# Side-chain swaps in a minibinder against a universal stress family protein

A phenylalanine, the first of an adjacent pair, sits at the end of a short helix in the target, a universal stress family protein from Alcaligenaceae. A helix rich in acidic residues follows it.

Target sequence: MRTILVPVDGSESSLRAVRAAIKASNELGGATLHIITVQAPIVSGNVTRFFSAEAINDYYQDEGNNALLPAKTLVDEAGLAYDSKVIVGPVAHTITDYAKKNNCDLIIMGTRGLGSVTGLILGSVTTKVLSLTDIPITLIK

Starting minibinder, 67 residues: RNYEGARERTPDGVLLEPLRQTEEAVEFAFTKDGRVELVTFELRSERIRRYVDEVLERFAAASRAAQ

The predicted pose of the binder on its target:
Amino acid sequence: MRTILVPVDGSESSLRAVRAAIKASNELGGATLHIITVQAPIVSGNVTRFFSAEAINDYYQDEGNNALLPAKTLVDEAGLAYDSKVIVGPVAHTITDYAKKNNCDLIIMGTRGLGSVTGLILGSVTTKVLSLTDIPITLIK
Amino acid sequence: RNYEGARERTPDGVLLEPLRQTEEAVEFAFTKDGRVELVTFELRSERIRRYVDEVLERFAAASRAAQ
Repeated sequence: MRTILVPVDGSESSLRAVRAAIKASNELGGATLHIITVQAPIVSGNVTRFFSAEAINDYYQDEGNNALLPAKTLVDEAGLAYDSKVIVGPVAHTITDYAKKNNCDLIIMGTRGLGSVTGLILGSVTTKVLSLTDIPITLIK
Repeated sequence: RNYEGARERTPDGVLLEPLRQTEEAVEFAFTKDGRVELVTFELRSERIRRYVDEVLERFAAASRAAQ
């Protein structure tokens, strides 16, 4: 039984990665799926002068849940069990740390995410994840 | 939107101003001693939009009461 990590950010590329993970799980006769999204921390001291820690955390959770919702819908429709999580932290390091902590055998992710430059082959998060881990990675165009 | 005219200054002199608002985002300027930091909040959900509105309305009301 494989444990597959699928990071999502709400982009179409990340949703194609979710569909690829569903197909892989079905072809293997089942896999453990982890669908995560990572919110980069707001580090501005001025933001904390006007917005409470609770408000900032609510912002992270709402943005993260919005990014997760389409992925969760796809996996639910496929009838597959999964774990999902919103995590706040440096995006690439958080992805690789999560994969290691949860003994993920494979990462399936898009080649680009939200805000990536048109024409680039790989987004900055994807490039950094590739440099940080030896866990096999499937890239979805 | 109700952000227009919403300005508030902390006791240590940081000025908050909403500079630009669209249906998808609001940009804030934080100014102190002529230095400006720009921060954008995405307003993807109605809950986030309402929270930002409530915070800015509170500060705008406090500013009017100080006159």

All structures and binding effects are predicted from computer models, and none is measured. Each round applies its swaps to the baseline, the best design so far.

## 1. L16K and E37S

L16K puts a charge on binder strand 2, and E37S removes one from strand 4. The starting design has no reliable pose, so its contacts are unknown. For this variant, predicted binding deteriorates. Its placement is also uncertain, leaving no contacts to explain the result.

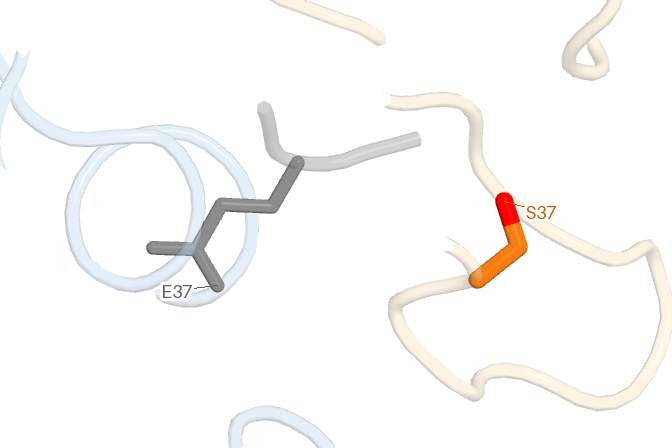
E37S, with the old binder laid onto the new pose, the old side chain gray and the new orange; target residues, blue in close-ups, are too distant to appear. In every panel, a dashed line is a polar contact in that particular model; only those that persist from model to model count as bonds in the text.

## 2. E8L and E37F

Two binder glutamates, on strands 1 and 4, become hydrophobic. Given E8L and E37F, the variant is expected to fall short of the baseline. No dependable pose emerges, suggesting that added nonpolar surface is not enough in itself.

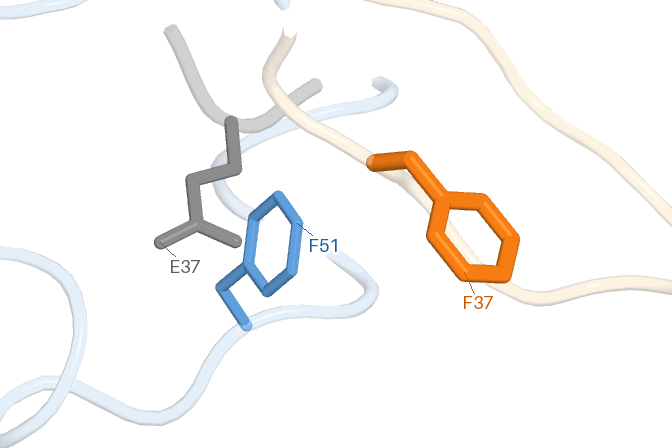
E37F near target F51, with the old binder laid onto the new pose.

## 3. R44N and Y51L

R44N removes a charge from a binder loop, and Y51L replaces an aromatic ring on helix 1. Judged against the baseline, the variant's modelled hold on the target is looser. The pose stays unresolved, as does the cause.

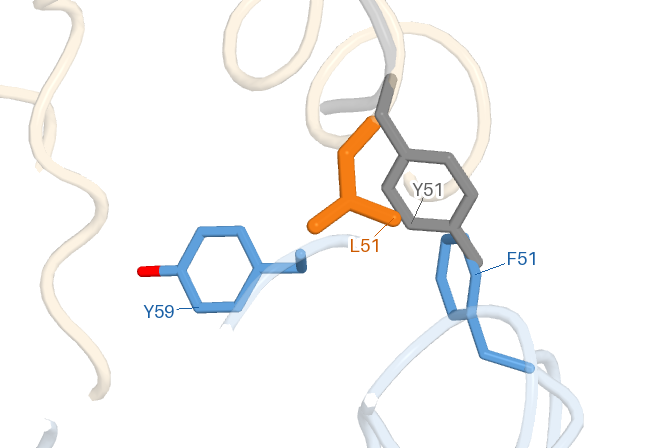
Y51L near target F51 and Y59, with the old binder superimposed on the new pose.

## 4. F30S and R47I

F30S strips a ring from binder strand 3, while R47I puts a branched hydrocarbon in place of a charge on helix 1. With both present, the binder's hold is predicted to loosen. There is again no trustworthy interface to interpret.

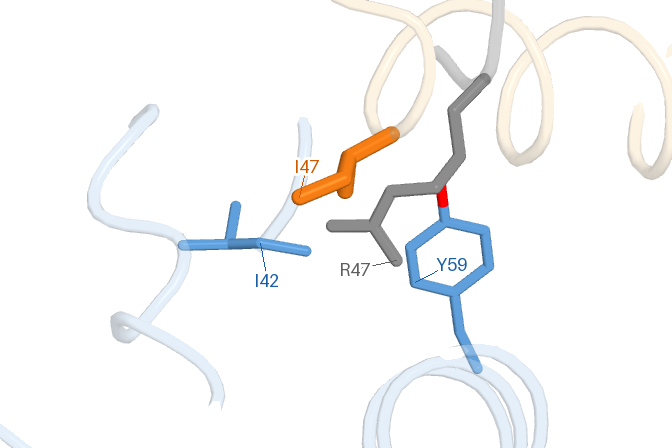
R47I near target I42 and Y59, with the old binder laid onto the new pose.

## 5. F30W and E37R

F30W enlarges the binder's strand 3 ring, and E37R reverses a charge on strand 4. In summary, the pair is a predicted setback. With the binder's position still unsettled, neither swap can be singled out.

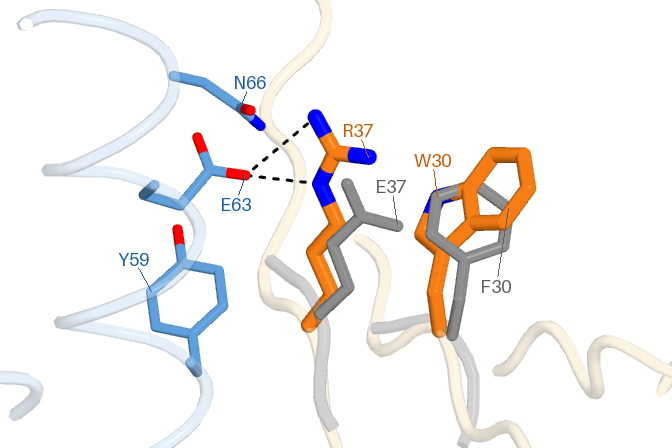
E37R and F30W with target Y59, E63 and N66, the old binder overlaid on the new pose.

## 6. E37A and Y51I

E37A trims the binder's strand 4 glutamate, and Y51I puts isoleucine on helix 1. Computed binding deteriorates versus the baseline, which remains the starting design. The pose is still uncertain. Every E37 replacement has fared worse, though always alongside another swap.

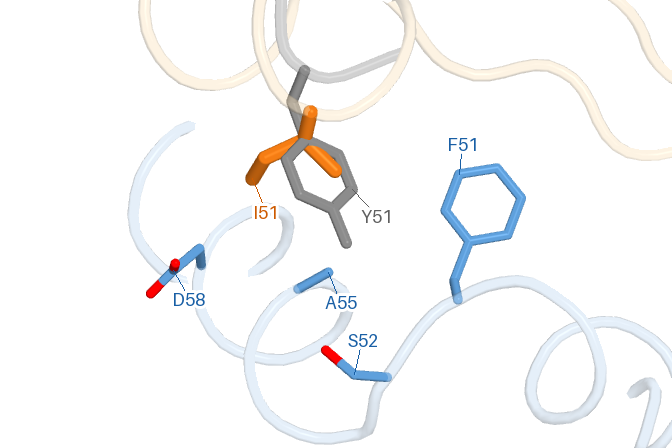
Y51I with target F51, S52, A55 and D58.

## 7. V39F and Y51H

V39F places a ring on binder strand 4, and Y51H puts a smaller, more polar ring on helix 1. For this variant, predicted binding improves greatly, and both swaps enter the baseline.

The binder now has a well-defined pose. Its F39 rests against target I42, V47 and Y59, while H51 lies against target E54, A55 and D58 and hydrogen-bonds to D58. Phenylalanine plausibly fills a hydrophobic patch that valine is too short to span, although this round cannot divide the credit.

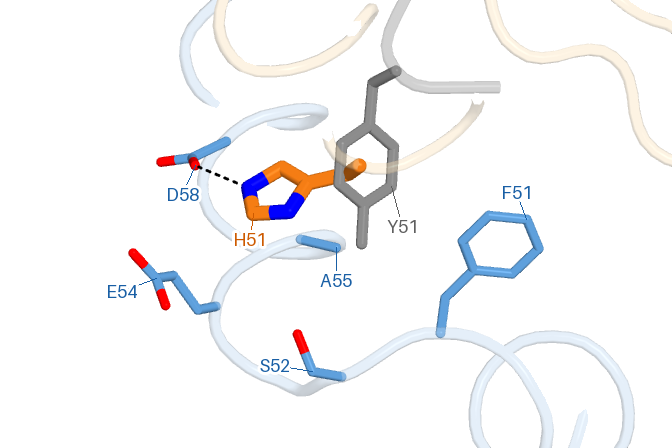
Y51H with target F51, S52, E54, A55 and D58.

## 8. D12W and V14F

Binder loop residue D12 forms a salt bridge with target R49, and V14 on strand 2 touches target F50. Given D12W and V14F, the variant is expected to fall far short of the baseline. It can no longer be placed reliably. Tryptophan cannot keep the salt bridge, and two large rings may crowd this edge of the site.

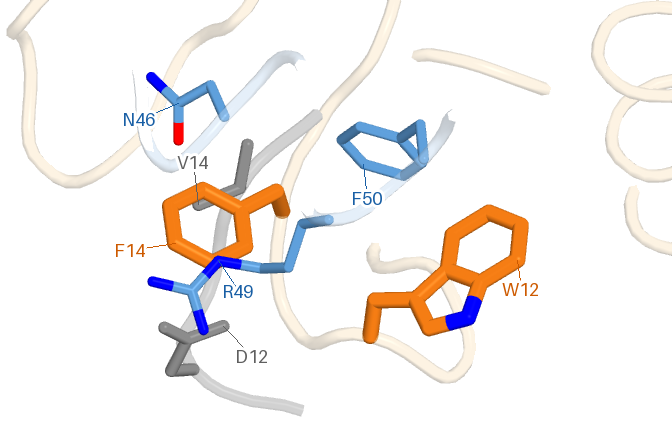
V14F and D12W with target N46, R49 and F50.

## 9. F30N and F41M

Binder F30 covers target N46, V47 and F50, while F41 on strand 4 meets target F51 and Y59. Against the baseline, the modelled hold of the F30N and F41M variant is looser.

M41 keeps the same partners. N30 hydrogen-bonds to target S44 and N46 but leaves V47 and F50, and binder E37 loses its own bonds to S44 and N46. Binder V14 also shifts from F50 to N46. The likely cost is lost nonpolar cover, with the new hydrogen bonds merely replacing old ones.

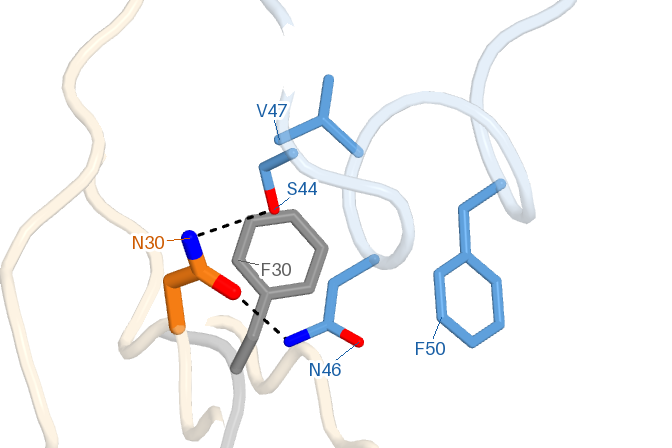
F30N with target S44, N46, V47 and F50.

## 10. E42K and H51R

Binder E42 on strand 4 touches target E63, and H51 sits against E54, A55 and D58, hydrogen-bonding to the last. With E42K and H51R present, the binder's hold is expected to loosen.

K42 still touches E63 and gains a backbone hydrogen bond to target Y59, while R51 forms salt bridges with E54 and D58. These seemingly favorable contacts do not explain the decline. Exposed ion pairs may repay too little of the cost of desolvating and ordering long side chains.

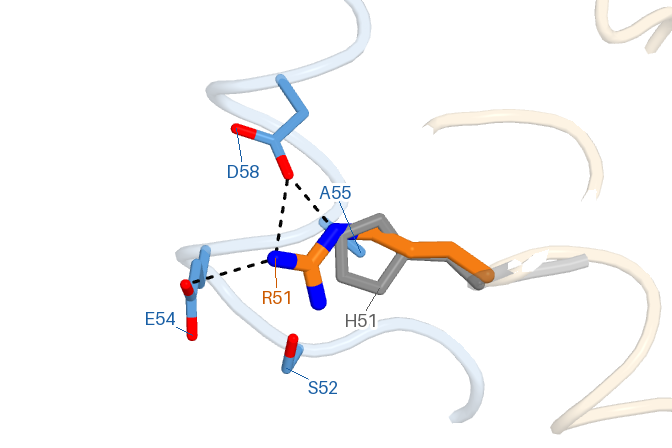
H51R with target S52, E54, A55 and D58.

## 11. R44K and R47H

Binder R44 lies along target D62, E63 and N66, with a salt bridge to E63 and a hydrogen bond to N66. Binder R47 pairs with target E54 and D58. Together, R44K and R47H amount to a large predicted setback. The pose becomes uncertain, perhaps because lysine lacks arginine's broad hydrogen-bonding head and histidine is shorter and mostly neutral.

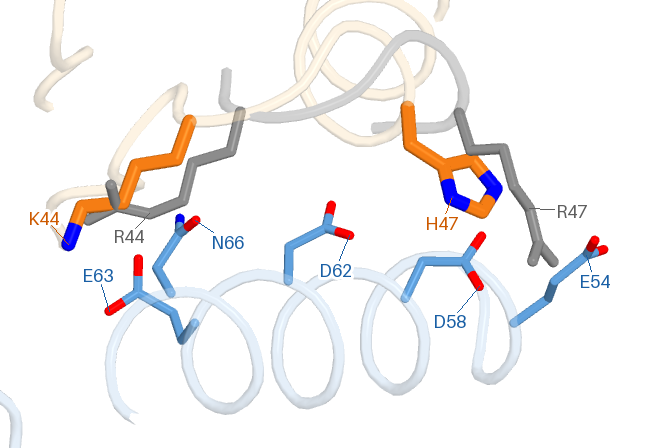
R44K and R47H with target E54, D58, D62, E63 and N66.

## 12. T10I and F30T

T10I alters a strand 1 residue touching target F50, and F30T removes the binder ring over N46, V47 and F50. Computed binding deteriorates sharply versus the baseline. No reliable pose remains. Loss of aromatic cover would fit round 9, but the bulkier isoleucine may also contribute.

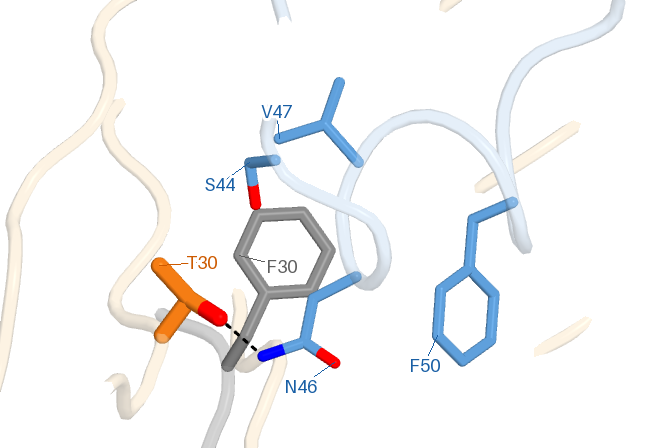
F30T with target S44, N46, V47 and F50.

## 13. V52W and V55Q

On binder helix 1, V52 only grazes target F51, while V55 rests against it. For the V52W and V55Q variant, predicted binding deteriorates severely. The interface is no longer well defined. Tryptophan may be too large for the space, and glutamine would bring a polar amide against a nonpolar ring.

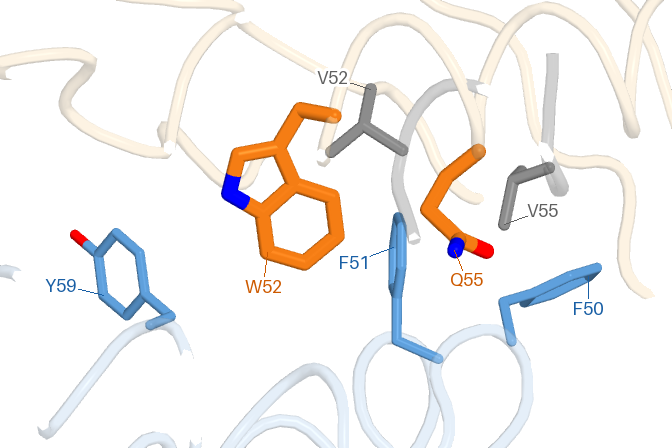
V55Q and V52W with target F50, F51 and Y59.

## 14. S45T and I48T

Binder loop residue S45 hydrogen-bonds to target D62, and I48 on helix 1 contacts target Y59. Given S45T and I48T, the variant is expected to roughly equal the baseline, and neither swap is kept.

Both threonines hydrogen-bond to D62, and T48 retains the Y59 contact. Elsewhere, binder R44 loses its D62 contact and its bond to N66, so gains and losses may cancel.

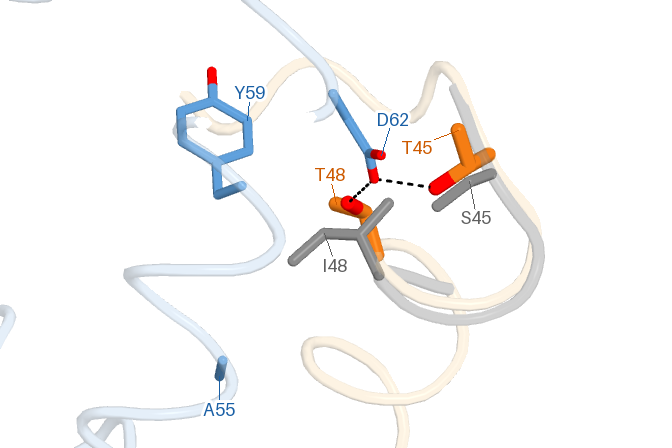
I48T and S45T with target A55, Y59 and D62.

## 15. F30Q and S45N

Amides replace both the binder's F30 ring, which covers target N46, V47 and F50, and S45, which bonds to target D62. Judged against the baseline, the variant's modelled hold is far looser. Its pose is unreliable. Another polar residue at position 30 thus accompanies a decline, though S45N may share the blame.

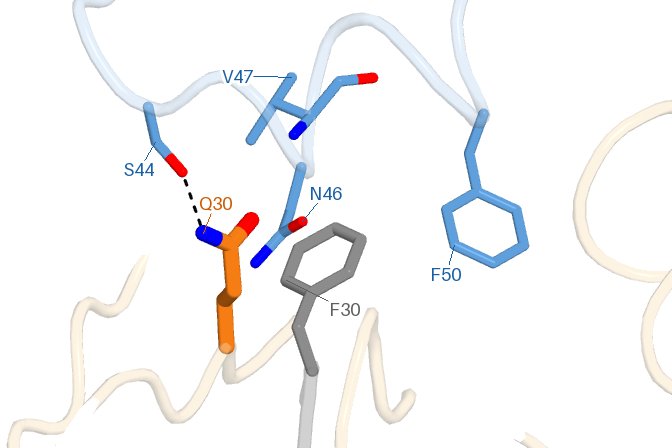
F30Q with target S44, N46, V47 and F50.

## 16. F39V and R44E

F39V withdraws the binder ring from target I42, V47 and Y59, and R44E reverses the charge paired with target E63. With both present, the hold is predicted to loosen greatly. The model no longer settles on a pose. Lost hydrophobic packing and repulsion from target D62 and E63 are both plausible causes.

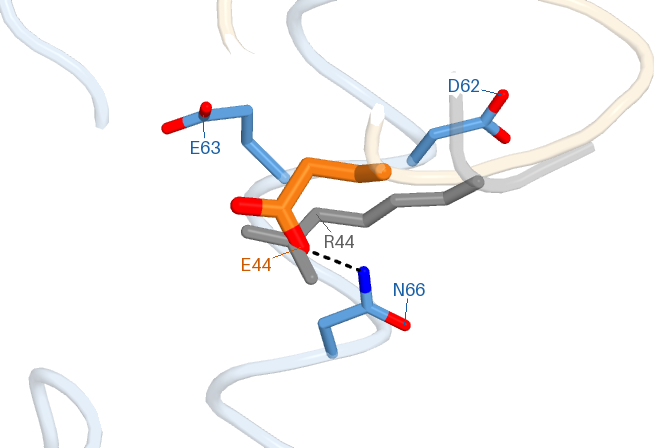
R44E with target D62, E63 and N66.

## 17. D12M and E42R

D12M removes the binder's salt bridge to target R49, and E42R replaces the acid beside target E63. Overall, the pair is a predicted improvement, and both swaps join the baseline.

M12 lies against R49, while R42 forms a salt bridge with E63 and a backbone hydrogen bond to target Y59. Binder F41 gains target V47 and I48 gains D58 and D62, although F39 and T40 lose contacts with Y59. Turning repulsion into attraction probably helps. Lysine made no such bridge in round 10, but its companion swap also differed.

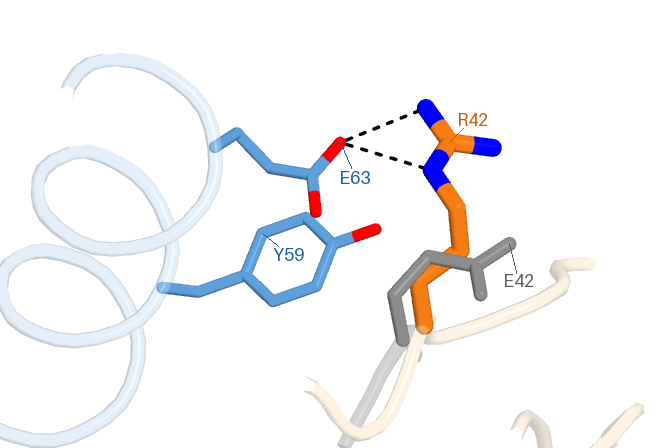
E42R with target Y59 and E63.

## 18. L16A and H51Y

L16A shortens a binder side chain touching target F50, and H51Y restores tyrosine where histidine meets target E54, A55 and D58. Computed binding improves over the baseline, and both swaps are kept.

A16 still touches F50. Y51 keeps A55 and the hydrogen bond to D58 but leaves E54. Binder V52 now rests against target F51, while M12 loses R49, V14 loses F50 and R44 loses D62. The contacts do not clearly explain the gain, which may reflect a small shift in fit. Histidine is evidently dispensable here, which points indirectly to F39 in round 7.

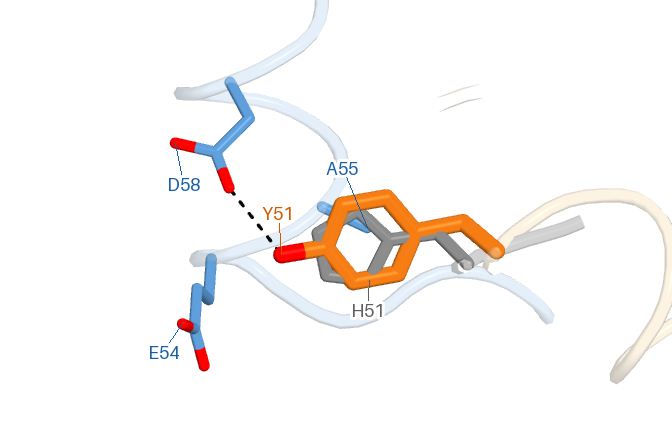
H51Y with target E54, A55 and D58.

## The best design and what the target favors

The round 18 variant ranks best overall. It differs from the start by D12M, L16A, V39F and E42R, has a confidently modelled interface and is predicted to bind far better.

Final sequence: RNYEGARERTPMGVLAEPLRQTEEAVEFAFTKDGRVELFTFRLRSERIRRYVDEVLERFAAASRAAQ

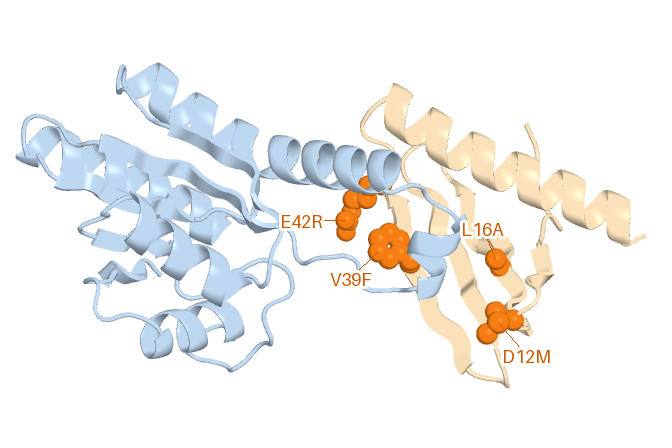
The final complex, with the target pale blue, the binder pale orange and side chains that differ from the start as orange spheres.

The predictions favor an aromatic core on the binder's sheet: F30 over target N46, V47 and F50, F39 against I42, V47 and Y59, and F41 against V47, F51 and Y59. Compact binder residues, T10, A16, V52 and V55, help enclose target F50 and F51.

Along the acidic helix, they favor arginines and hydrogen-bond donors: binder R42 and R44 at target E63, R47 and Y51 at D58, and a small hydroxyl residue at position 45 for D62. Binder position 48 tolerates isoleucine or threonine against target Y59, and E37 bonds to target S44 and N46 across the site.

The predictions disfavor polar residues at binder positions 30 and 55, large rings at 12, 14 and 52, valine at 39, and loss of the arginines at 44 and 47. Extra salt bridges do not guarantee a gain. Because every round changes two residues, each single-position preference remains an inference.